# Shaping a minibinder for a Pseudomonas BamE domain protein

This site on the Pseudomonas outer membrane protein assembly factor BamE domain-containing protein posed a mixed chemical problem. Hydrophobic side chains lay among arginines and exposed backbone, so a binder had to cover nonpolar surface without leaving polar groups stranded. The starting point was a helical minibinder of 87 residues.

Target sequence: MSRLSFLGAGVLGCVAACTNLSSTYRDEPLVAQVHKGMSIEQVRQIGGEPLRTSPRNVSPGSCDDYRLSGVQPYHVAFDADGRVAARGFINCEAFERADYQRLHPVREGGY

Starting binder sequence: DADFGGAGLDKDEIMSILFMLYEQNPSPRGFLEDLLRFAEEMLEENPDSQFFRNMLEAVERRMRQGPMSRREQRRFLQELLRALEAQ

Computed backbone of the complex, before any changes:
């Protein structure tokens, strides 16, 4: 059964194909090989030069932006020691917002 | 991690998808509808996933209570992220 790979080419957010991101990009080197604890150097050997490296501000470290198959944002975030702390199918800017949400839960009356 | 769909999908990648759903469809019913679809698709790939079974049940329960404000959507997202981190 072949996948609907053109869903990944136009990468719409999630309305029709959210589960297909991992399956569609499963064989991408970054998706298949990157794991927590890898060094920046190891990640760049796997995925090549990132499109951009940004400092992380919510947590210490840095974040590398990639684009899988030329179209799908994918980030690799590193901790202060230069080790992979997170990775996923959003760019680093969105990851900063996600990191903030994870670390600053909404409570009664909280902002 | 192996219970999240059998396709090598890891916890961080699931968190990124949940956040993407939260940001992409903020309409009062859209977030839960997208979560429902996501959970159903993940369960088709791995019917035994306890996380997605629990997520499906939580989404269905919340859908019966009516539309969500943006604050309620953010709170629901954070509950899902906490549940995922606890895996």
């Amino acid at each position: 059964m072949s996948r609907l790979s053109f869903l990944g080419a136009g990468v719409l957010g999630c309305v029709a194909a959210c589960t297909n991101l991992s399956s569609t990009y499963r064989d991408e080197p970054l998706v298949a090989q990157v794991h927590k604890g890898m060094s920046i150097e190891q990640v760049r050997q796997i995925g090549g030069e990132p499109l951009r490296t940004s400092p992380r501000n919510v947590s210490p470290g840095s974040c590398d932006d990639y684009r899988l198959s030329g179209v799908q944002p994918y980030h690799v975030a590193f901790d202060a020691d230069g080790r992979v702390a997170a990775r996923g199918f959003i760019n680093c800017e969105a990851f900063e917002r996600a990191d903030y949400q994870r670390l600053h839960p909404v409570r009664e009356g909280g902002y | 991690d192996a219970d999240f769909g059998g396709a090598g999908l890891d916890k961080d990648e699931i968190m990124s998808i949940l956040f993407m759903l939260y940001e992409q469809n903020p309409s009062p019913r859209g977030f839960l509808e997208d979560l429902l679809r996501f959970a159903e698709e993940m369960l088709e790939e791995n019917p035994d996933s306890q996380f997605f079974r629990n997520m499906l049940e939580a989404v269905e329960r919340r859908m019966r209570q009516g539309p969500m404000s943006r604050r309620e959507q953010r709170r629901f997202l954070q509950e899902l992220l906490r549940a995922l981190e606890a895996q």

All structures here were computed, and every effect on binding is a prediction drawn from them, not a measurement.

The binder's first helix lay along the target's strand and loop at R87–I90. Its second helix met the target near T19, and its fourth reached the target's Q101–V106 stretch. Each design added binder mutations to the baseline, meaning the best design up to then.

## 1. E41Q/R74Q

With E41Q/R74Q, the modelled interface improved. In the second helix, Q41 kept the glutamate's hydrogen bond to target T19 and added bonds to that residue's backbone and to target N20. In the fourth, Q74 still packed against target Q101 and V106 but now hydrogen-bonded to Q101 too. An amide both donates and accepts hydrogen bonds, which plausibly suited these neutral partners. The pair became the baseline.

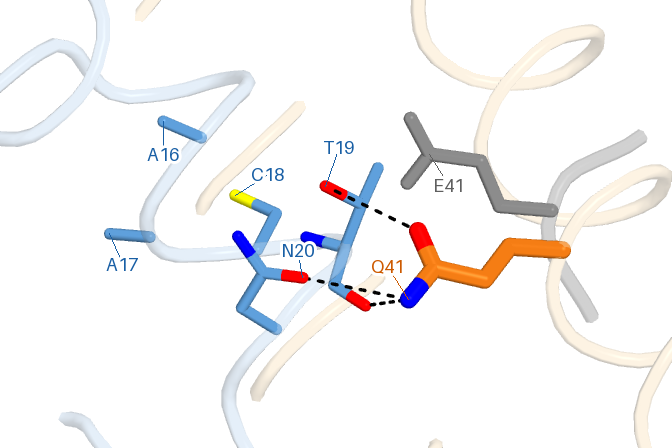
E41Q beside target T19 and N20, with the old side chain gray, the new one orange and target residues blue. Each close-up shows one of several predicted models, with close polar atoms joined by dashes; the description keeps to bonds found in a majority of the models.

## 2. L9M/E23W/Q24Y/L81Q

L9M/E23W/Q24Y/L81Q left the binder less likely to bind, by the model. Tryptophan at 23 rested against target R97 but could not reproduce the salt bridge. Binder M9 lost touch with target F89, Y24 gave up target C14, and Q81 left target R102. These scattered losses probably added up, and the baseline stood.

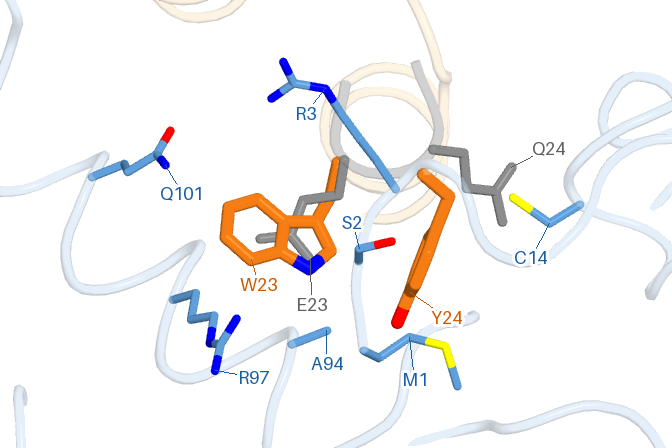
E23W and Q24Y with target C14, A94 and R97.

## 3. D1W/F19L/Q74R/E85M

The modelled interface deteriorated sharply with D1W/F19L/Q74R/E85M. No reliable pose emerged, so only the old contacts offered clues. Binder F19 had covered target A94, R97 and A98, a patch that leucine may have filled less well. Methionine at 85 also removed the charge that had paired with target R102.

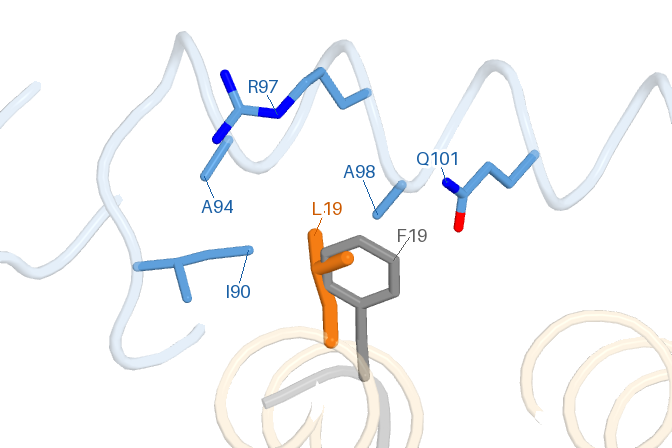
F19L near target A94, R97 and A98.

## 4. E13R/E23Y/E45T/Q74E

E13R/E23Y/E45T/Q74E made binding far less likely, by the model, and the binder could not be placed with confidence. In the baseline, binder E13 had formed a salt bridge with target R87 and a hydrogen bond with target Y74. Arginine there would be expected to repel R87, while tyrosine at 23 removed the acid facing target R97.

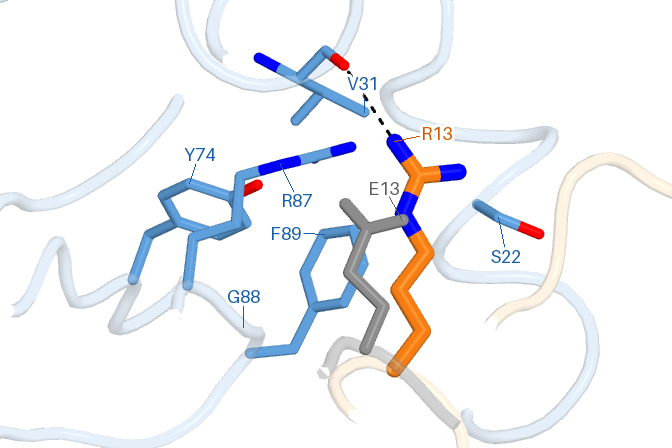
E13R among target Y74, R87 and F89.

## 5. M15D/E23D/Q41T/Q78L

Under M15D/E23D/Q41T/Q78L, the modelled interface deteriorated. Binder Q78 had hydrogen-bonded to the target backbone at Q101, H104 and V106, whereas leucine could only pack nearby. The shorter T41 hardly reached target T19 and N20. Binder D23 kept its salt bridge, and D15 gained one to target R102 as binder E85 lost its own. The missing amides seemed the likeliest cost.

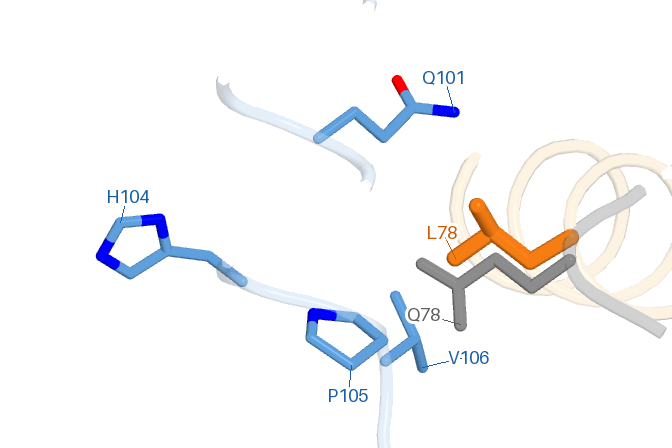
Q78L alongside target Q101, H104, P105 and V106.

## 6. A7F/E13H/F19T/E85D

A7F/E13H/F19T/E85D was much less likely to bind, by the model. Binder H13 preserved the hydrogen bond to target Y74 but not the salt bridge to target R87. The small T19 of the binder touched target I90 and A98, leaving A94 and R97. New packing of binder F7 on target S22, and D85's retained pairing with target R102, apparently could not compensate.

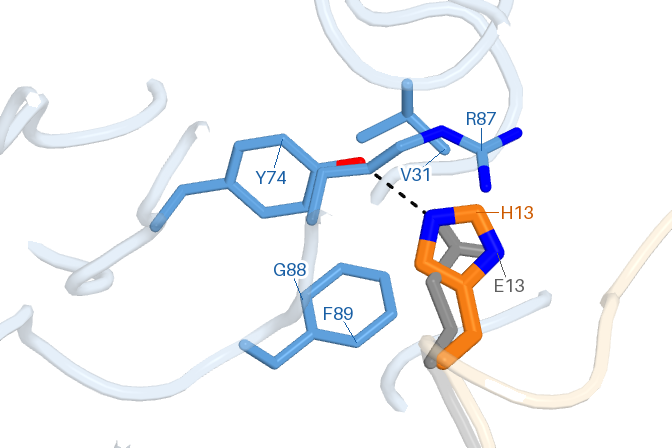
E13H with target Y74, R87 and F89.

## 7. A7F/F19I/R29M/R75A

A large deterioration of the modelled interface followed A7F/F19I/R29M/R75A. Like threonine, isoleucine at 19 contacted target I90 and A98 instead of spanning A94 and R97, suggesting that hydrophobicity alone could not replace the flat ring. Binder A75 also lost most of the arginine's contact with target E108, while positions 7 and 29 made little or no contact.

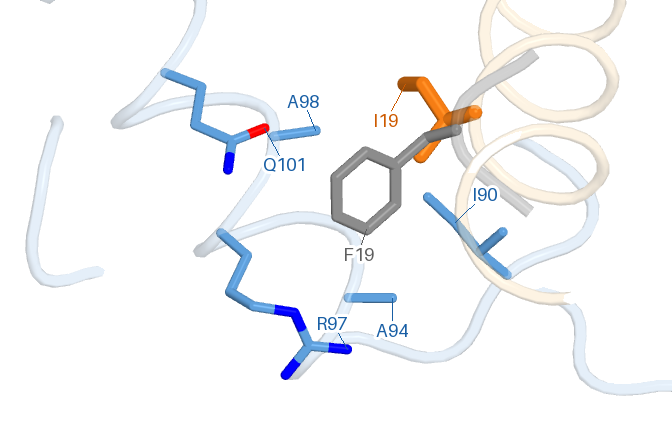
F19I near target I90, A94, R97 and A98.

## 8. A7F/E13L/E23L/E44A

The model rated A7F/E13L/E23L/E44A less likely to bind. Binder L13 still packed on target R87 and F89 but offered neither a charge nor a hydrogen bond for target Y74. Binder L23 only grazed target R97, and positions 7 and 44 were out of contact. Retained packing and new contacts from binder M15 and F19 may have cushioned the loss of the salt bridges.

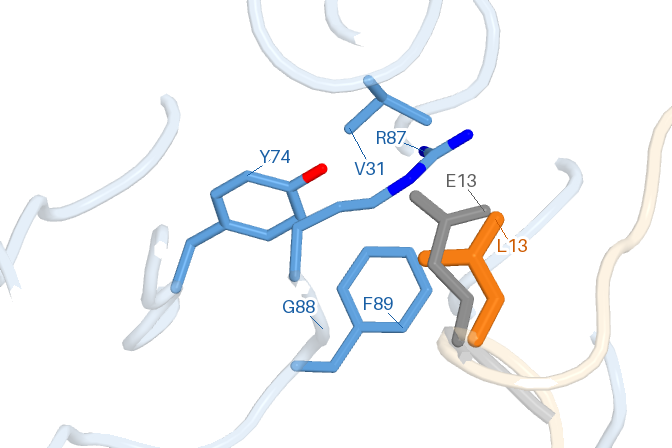
E13L against target Y74, R87 and F89.

## 9. E23D/R75F

E23D/R75F left the modelled interface essentially as good as before. The shorter acid at 23 maintained the salt bridge to target R97, though without the packing, and binder F75 spread across target V106, R107 and E108. Either both mutations were tolerated or their effects cancelled. Neither was carried forward.

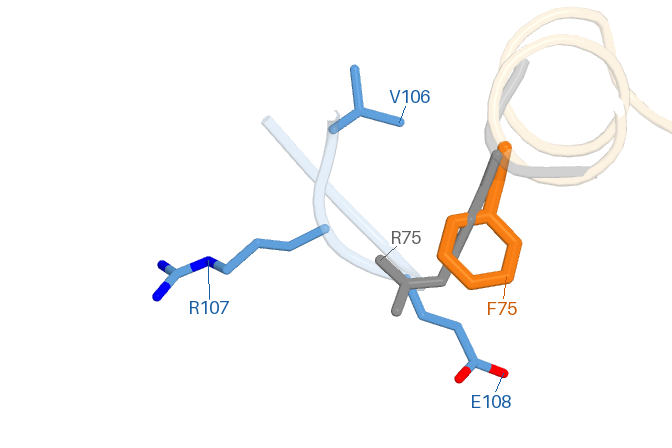
R75F beside target V106, R107 and E108.

## 10. D12E/F19M/M20I/Q78F

With D12E/F19M/M20I/Q78F, the modelled interface deteriorated severely. Phenylalanine at 78 packed on target R102, H104 and P105 but could not hydrogen-bond to the backbone there. Lengthening the acid at 12 lost the salt bridge to target K36, and binder E13 parted from target Y74. Binder M19 and I20 both touched target I90, yet added packing seemed a poor trade for polar contacts.

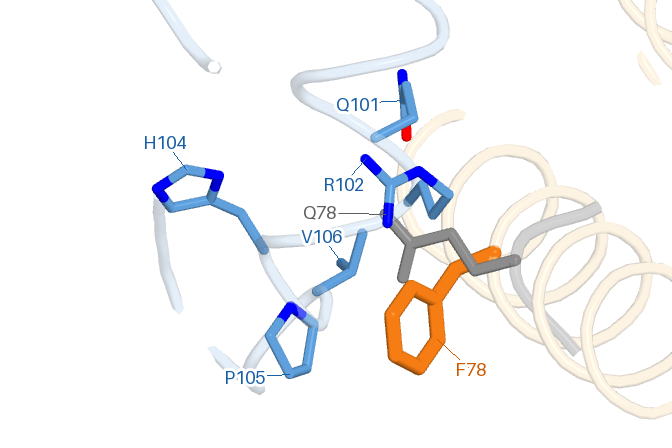
Q78F with target R102, H104 and P105.

## 11. L9K/S16D/E45K/R82K

L9K/S16D/E45K/R82K lowered the modelled likelihood of binding. Binder S16 had fitted against target G88 and I90 and hydrogen-bonded to the backbone of target F89. Aspartate kept only the I90 contact, perhaps because so close a fit disfavored a charge. Binder K9 left target S22 and F89 for T19, the pose shifted, and binder E13 lost target Y74.

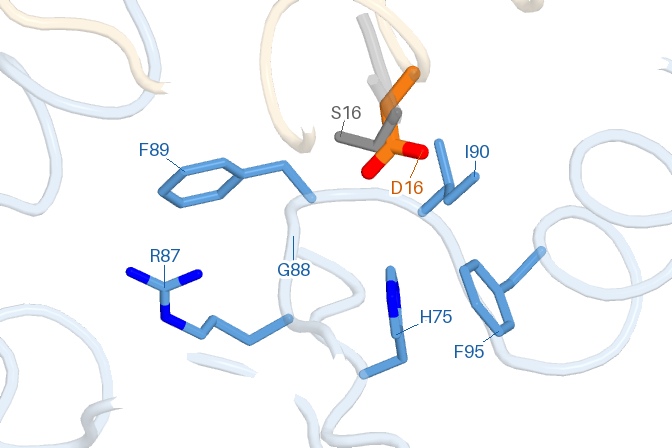
S16D facing target G88, F89 and I90.

## 12. A7Q/S16L

The modelled interface deteriorated greatly with A7Q/S16L. Leucine at 16 touched target G88 but lacked serine's hydroxyl for the backbone hydrogen bond. The binder moved again, breaking the salt bridge from its D10 to target R87. Since binder Q7 made only a glancing contact, crowding at 16 was the more plausible explanation.

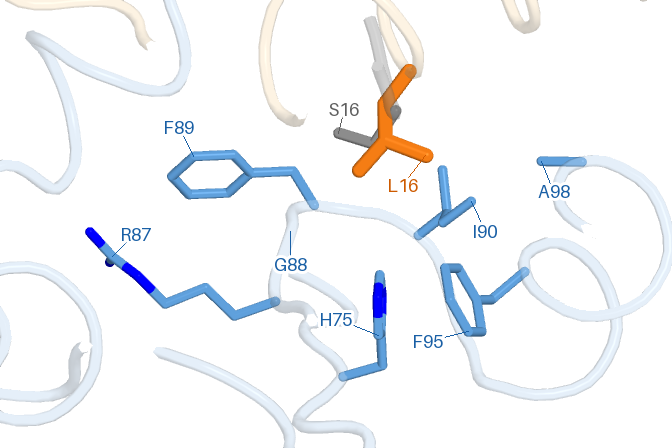
S16L facing target G88, F89 and I90.

## 13. A7V/F19Y/Y22M/E85Y

By the model, A7V/F19Y/Y22M/E85Y was far less likely to bind. Tyrosine at 19 contacted target A98 and Q101 in place of the A94–R97 surface, hinting that even an added hydroxyl disturbed the ring's seat. Binder Y85 lost the salt bridge to target R102. The backbone of binder V7 gained a hydrogen bond to target S22, while binder M22 remained peripheral.

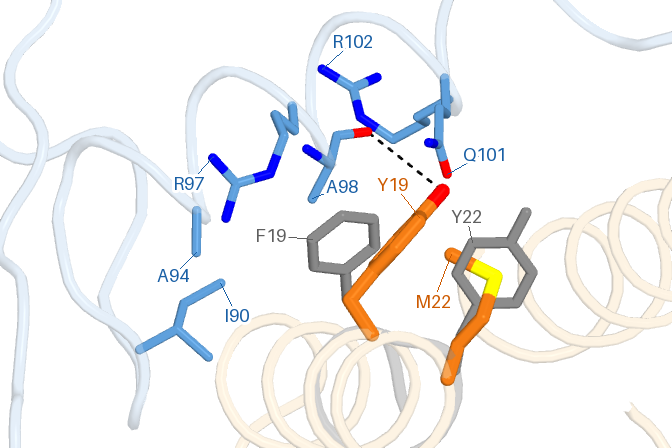
F19Y and Y22M near target R97, A98 and Q101.

## 14. E13M/S16F/F19L/R71V

E13M/S16F/F19L/R71V brought a steep deterioration of the modelled interface, with no dependable pose. The first helix simultaneously lost the acid for target R87, the small side chain against target G88 and the ring over target A98. Binder R71, which had packed on target V106 and G110, was shortened as well. Any of these could have contributed.

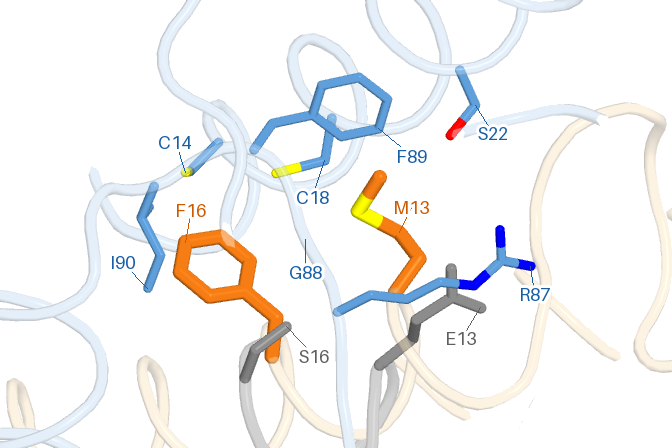
E13M and S16F with target R87, G88, F89 and I90.

## 15. D12E/E13D/E23N/R37W

D12E/E13D/E23N/R37W proved much less likely to bind, by the model, and its placement was uncertain. Exchanging the acids at 12 and 13 conserved charge but altered their reach toward target K36 and R87, so geometry may have mattered. Binder N23 also lacked the charge for target R97, and W37 replaced an arginine that had lain against target V15.

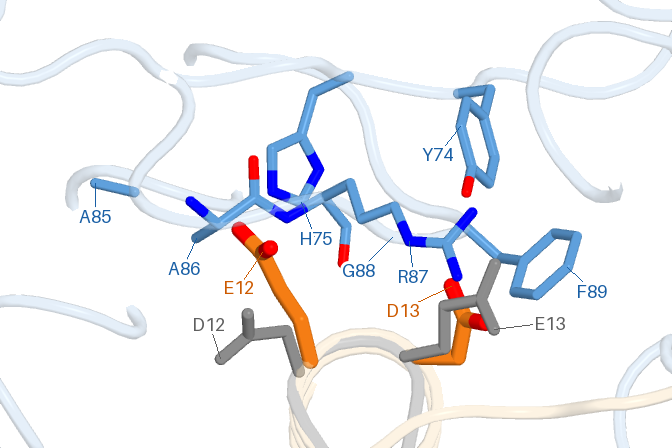
E13D and D12E, laid onto the earlier design's pose, near target Y74, A86 and R87.

## 16. A7L/L21H/L35A/L56R

The modelled interface improved with A7L/L21H/L35A/L56R. Binder L7 made a backbone hydrogen bond to target S22, although V7 had done so in a much poorer design. Binder H21 gave up the leucine's packing on target C18, and positions 35 and 56 did not touch the target. Binder Q41 moved from target T19 toward N20, which binder E45 now hydrogen-bonded. These contacts did not clearly explain the gain. All four mutations entered the baseline.

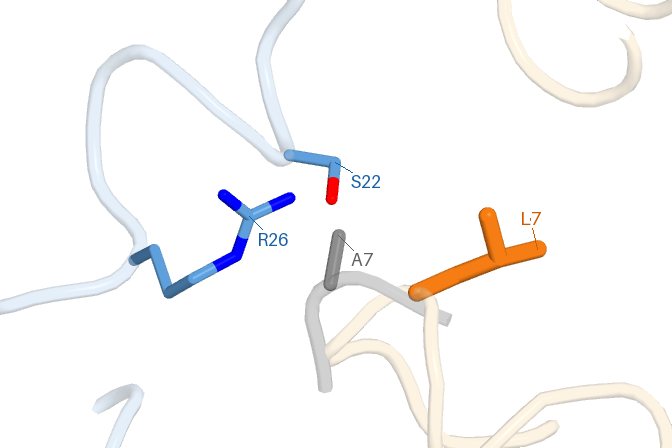
A7L next to target S22 and R26.

## 17. M20A/E23I/Q41N/Q74V

M20A/E23I/Q41N/Q74V cut the modelled likelihood of binding drastically and yielded no trustworthy pose. Binder M20 had packed on target L21 and I90, which alanine would struggle to reach. The design also removed the acid for target R97, shortened the amide beside target N20 and lost the side-chain hydrogen bond to target Q101. Their separate costs could not be resolved.

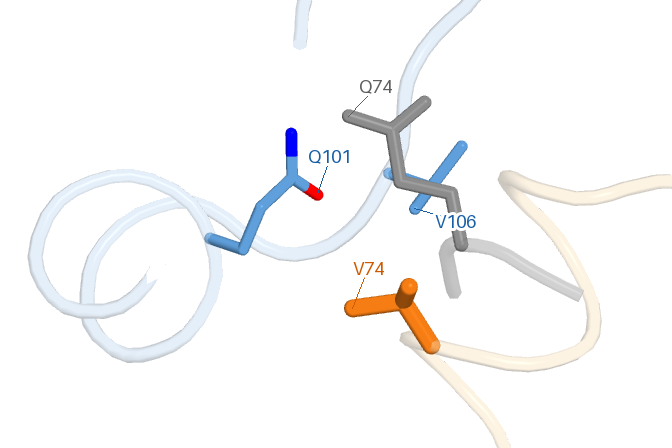
Q74V beside target Q101 and V106.

## 18. G5A/M15Q/N46A/S49N

G5A/M15Q/N46A/S49N made the binder more likely to bind, by the model. Binder Q15 only brushed target R102, as methionine had, and the three loop mutations made no lasting contact. Binder M42 gained packing on target S22, while binder F19 left target A94 and binder E45 and Q74 lost their hydrogen bonds to target N20 and Q101. The contacts did not account for the result, which may have reflected the binder's own conformation. This became the baseline.

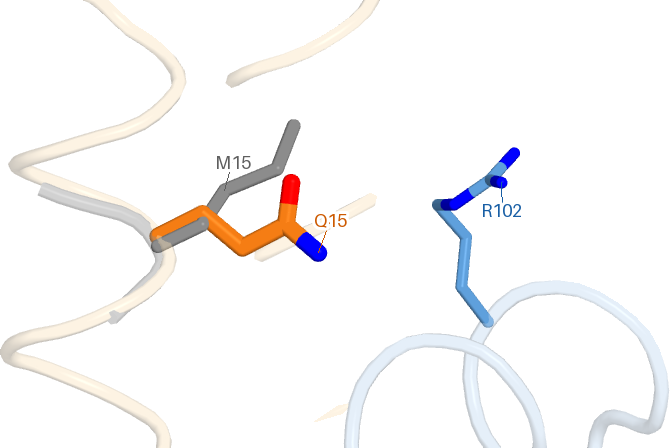
M15Q near target R102.

## 19. E13D/I17L/E23K/E45D

With E13D/I17L/E23K/E45D, the modelled interface deteriorated markedly. Binder K23 put a positive charge beside target R97, presumably turning attraction into repulsion, and the shorter D45 lost a salt bridge to target R26. Binder D13 retained its hydrogen bond to target Y74 and salt bridge to target R87, but lost its packing and backbone bond with R87. Binder L17 packed on target L21 and F89 just as isoleucine had.

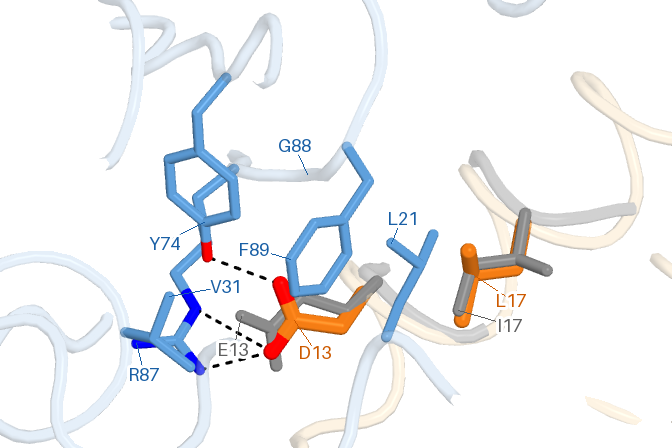
E13D and I17L with target L21, Y74, R87 and F89.

## What the predictions favored

Design 18 was the best overall, combining the mutations of designs 1, 16 and 18. By the model, it was far more likely to bind than the start, and its interface was confidently predicted.

Final binder sequence: DADFAGLGLDKDEIQSILFMHYEQNPSPRGFLEDALRFAEQMLEEAPDNQFFRNMREAVERRMRQGPMSRREQQRFLQELLRALEAQ

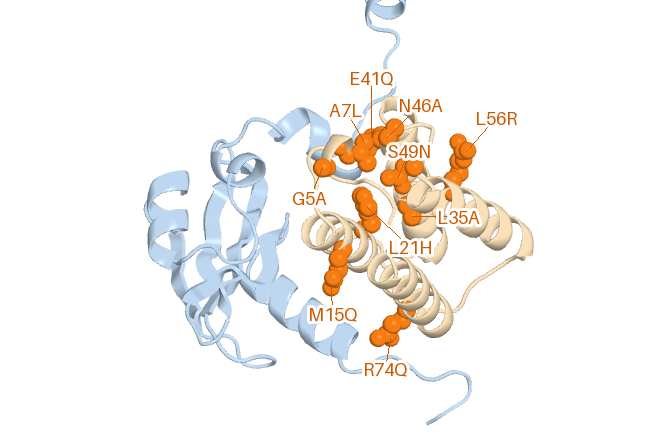
The final complex, with the target pale blue, the binder pale orange and side chains that differ from the start as orange spheres.

Because mutations came in groups, the preferences at each position remained inferences. The predictions favored a first helix that presented acids to the target's basic residues: binder D10 and E13 to R87, D12 to K36, and E23 to R97. Glutamate suited position 13, where it also bonded to target Y74, while aspartate appeared tolerable at 23. Between these charges, the model preferred a small serine at 16 against the target backbone, phenylalanine at 19 over target R97 and A98, and hydrophobic binder I17 and M20 against target L21, F89 and I90.

On the flanks, the predictions favored glutamine at binder positions 41, 74 and 78, with Q41 and Q78 bonding to the target backbone at C18 and V106. Binder E45 and R75 added salt bridges to target R26 and E108, though position 75 seemed less demanding.

The changes to avoid, by the model, were positive or neutral replacements at binder 13 and 23, bulk or charge at 16, any tested substitute for F19, and a hydrophobic side chain in place of the amide at 78.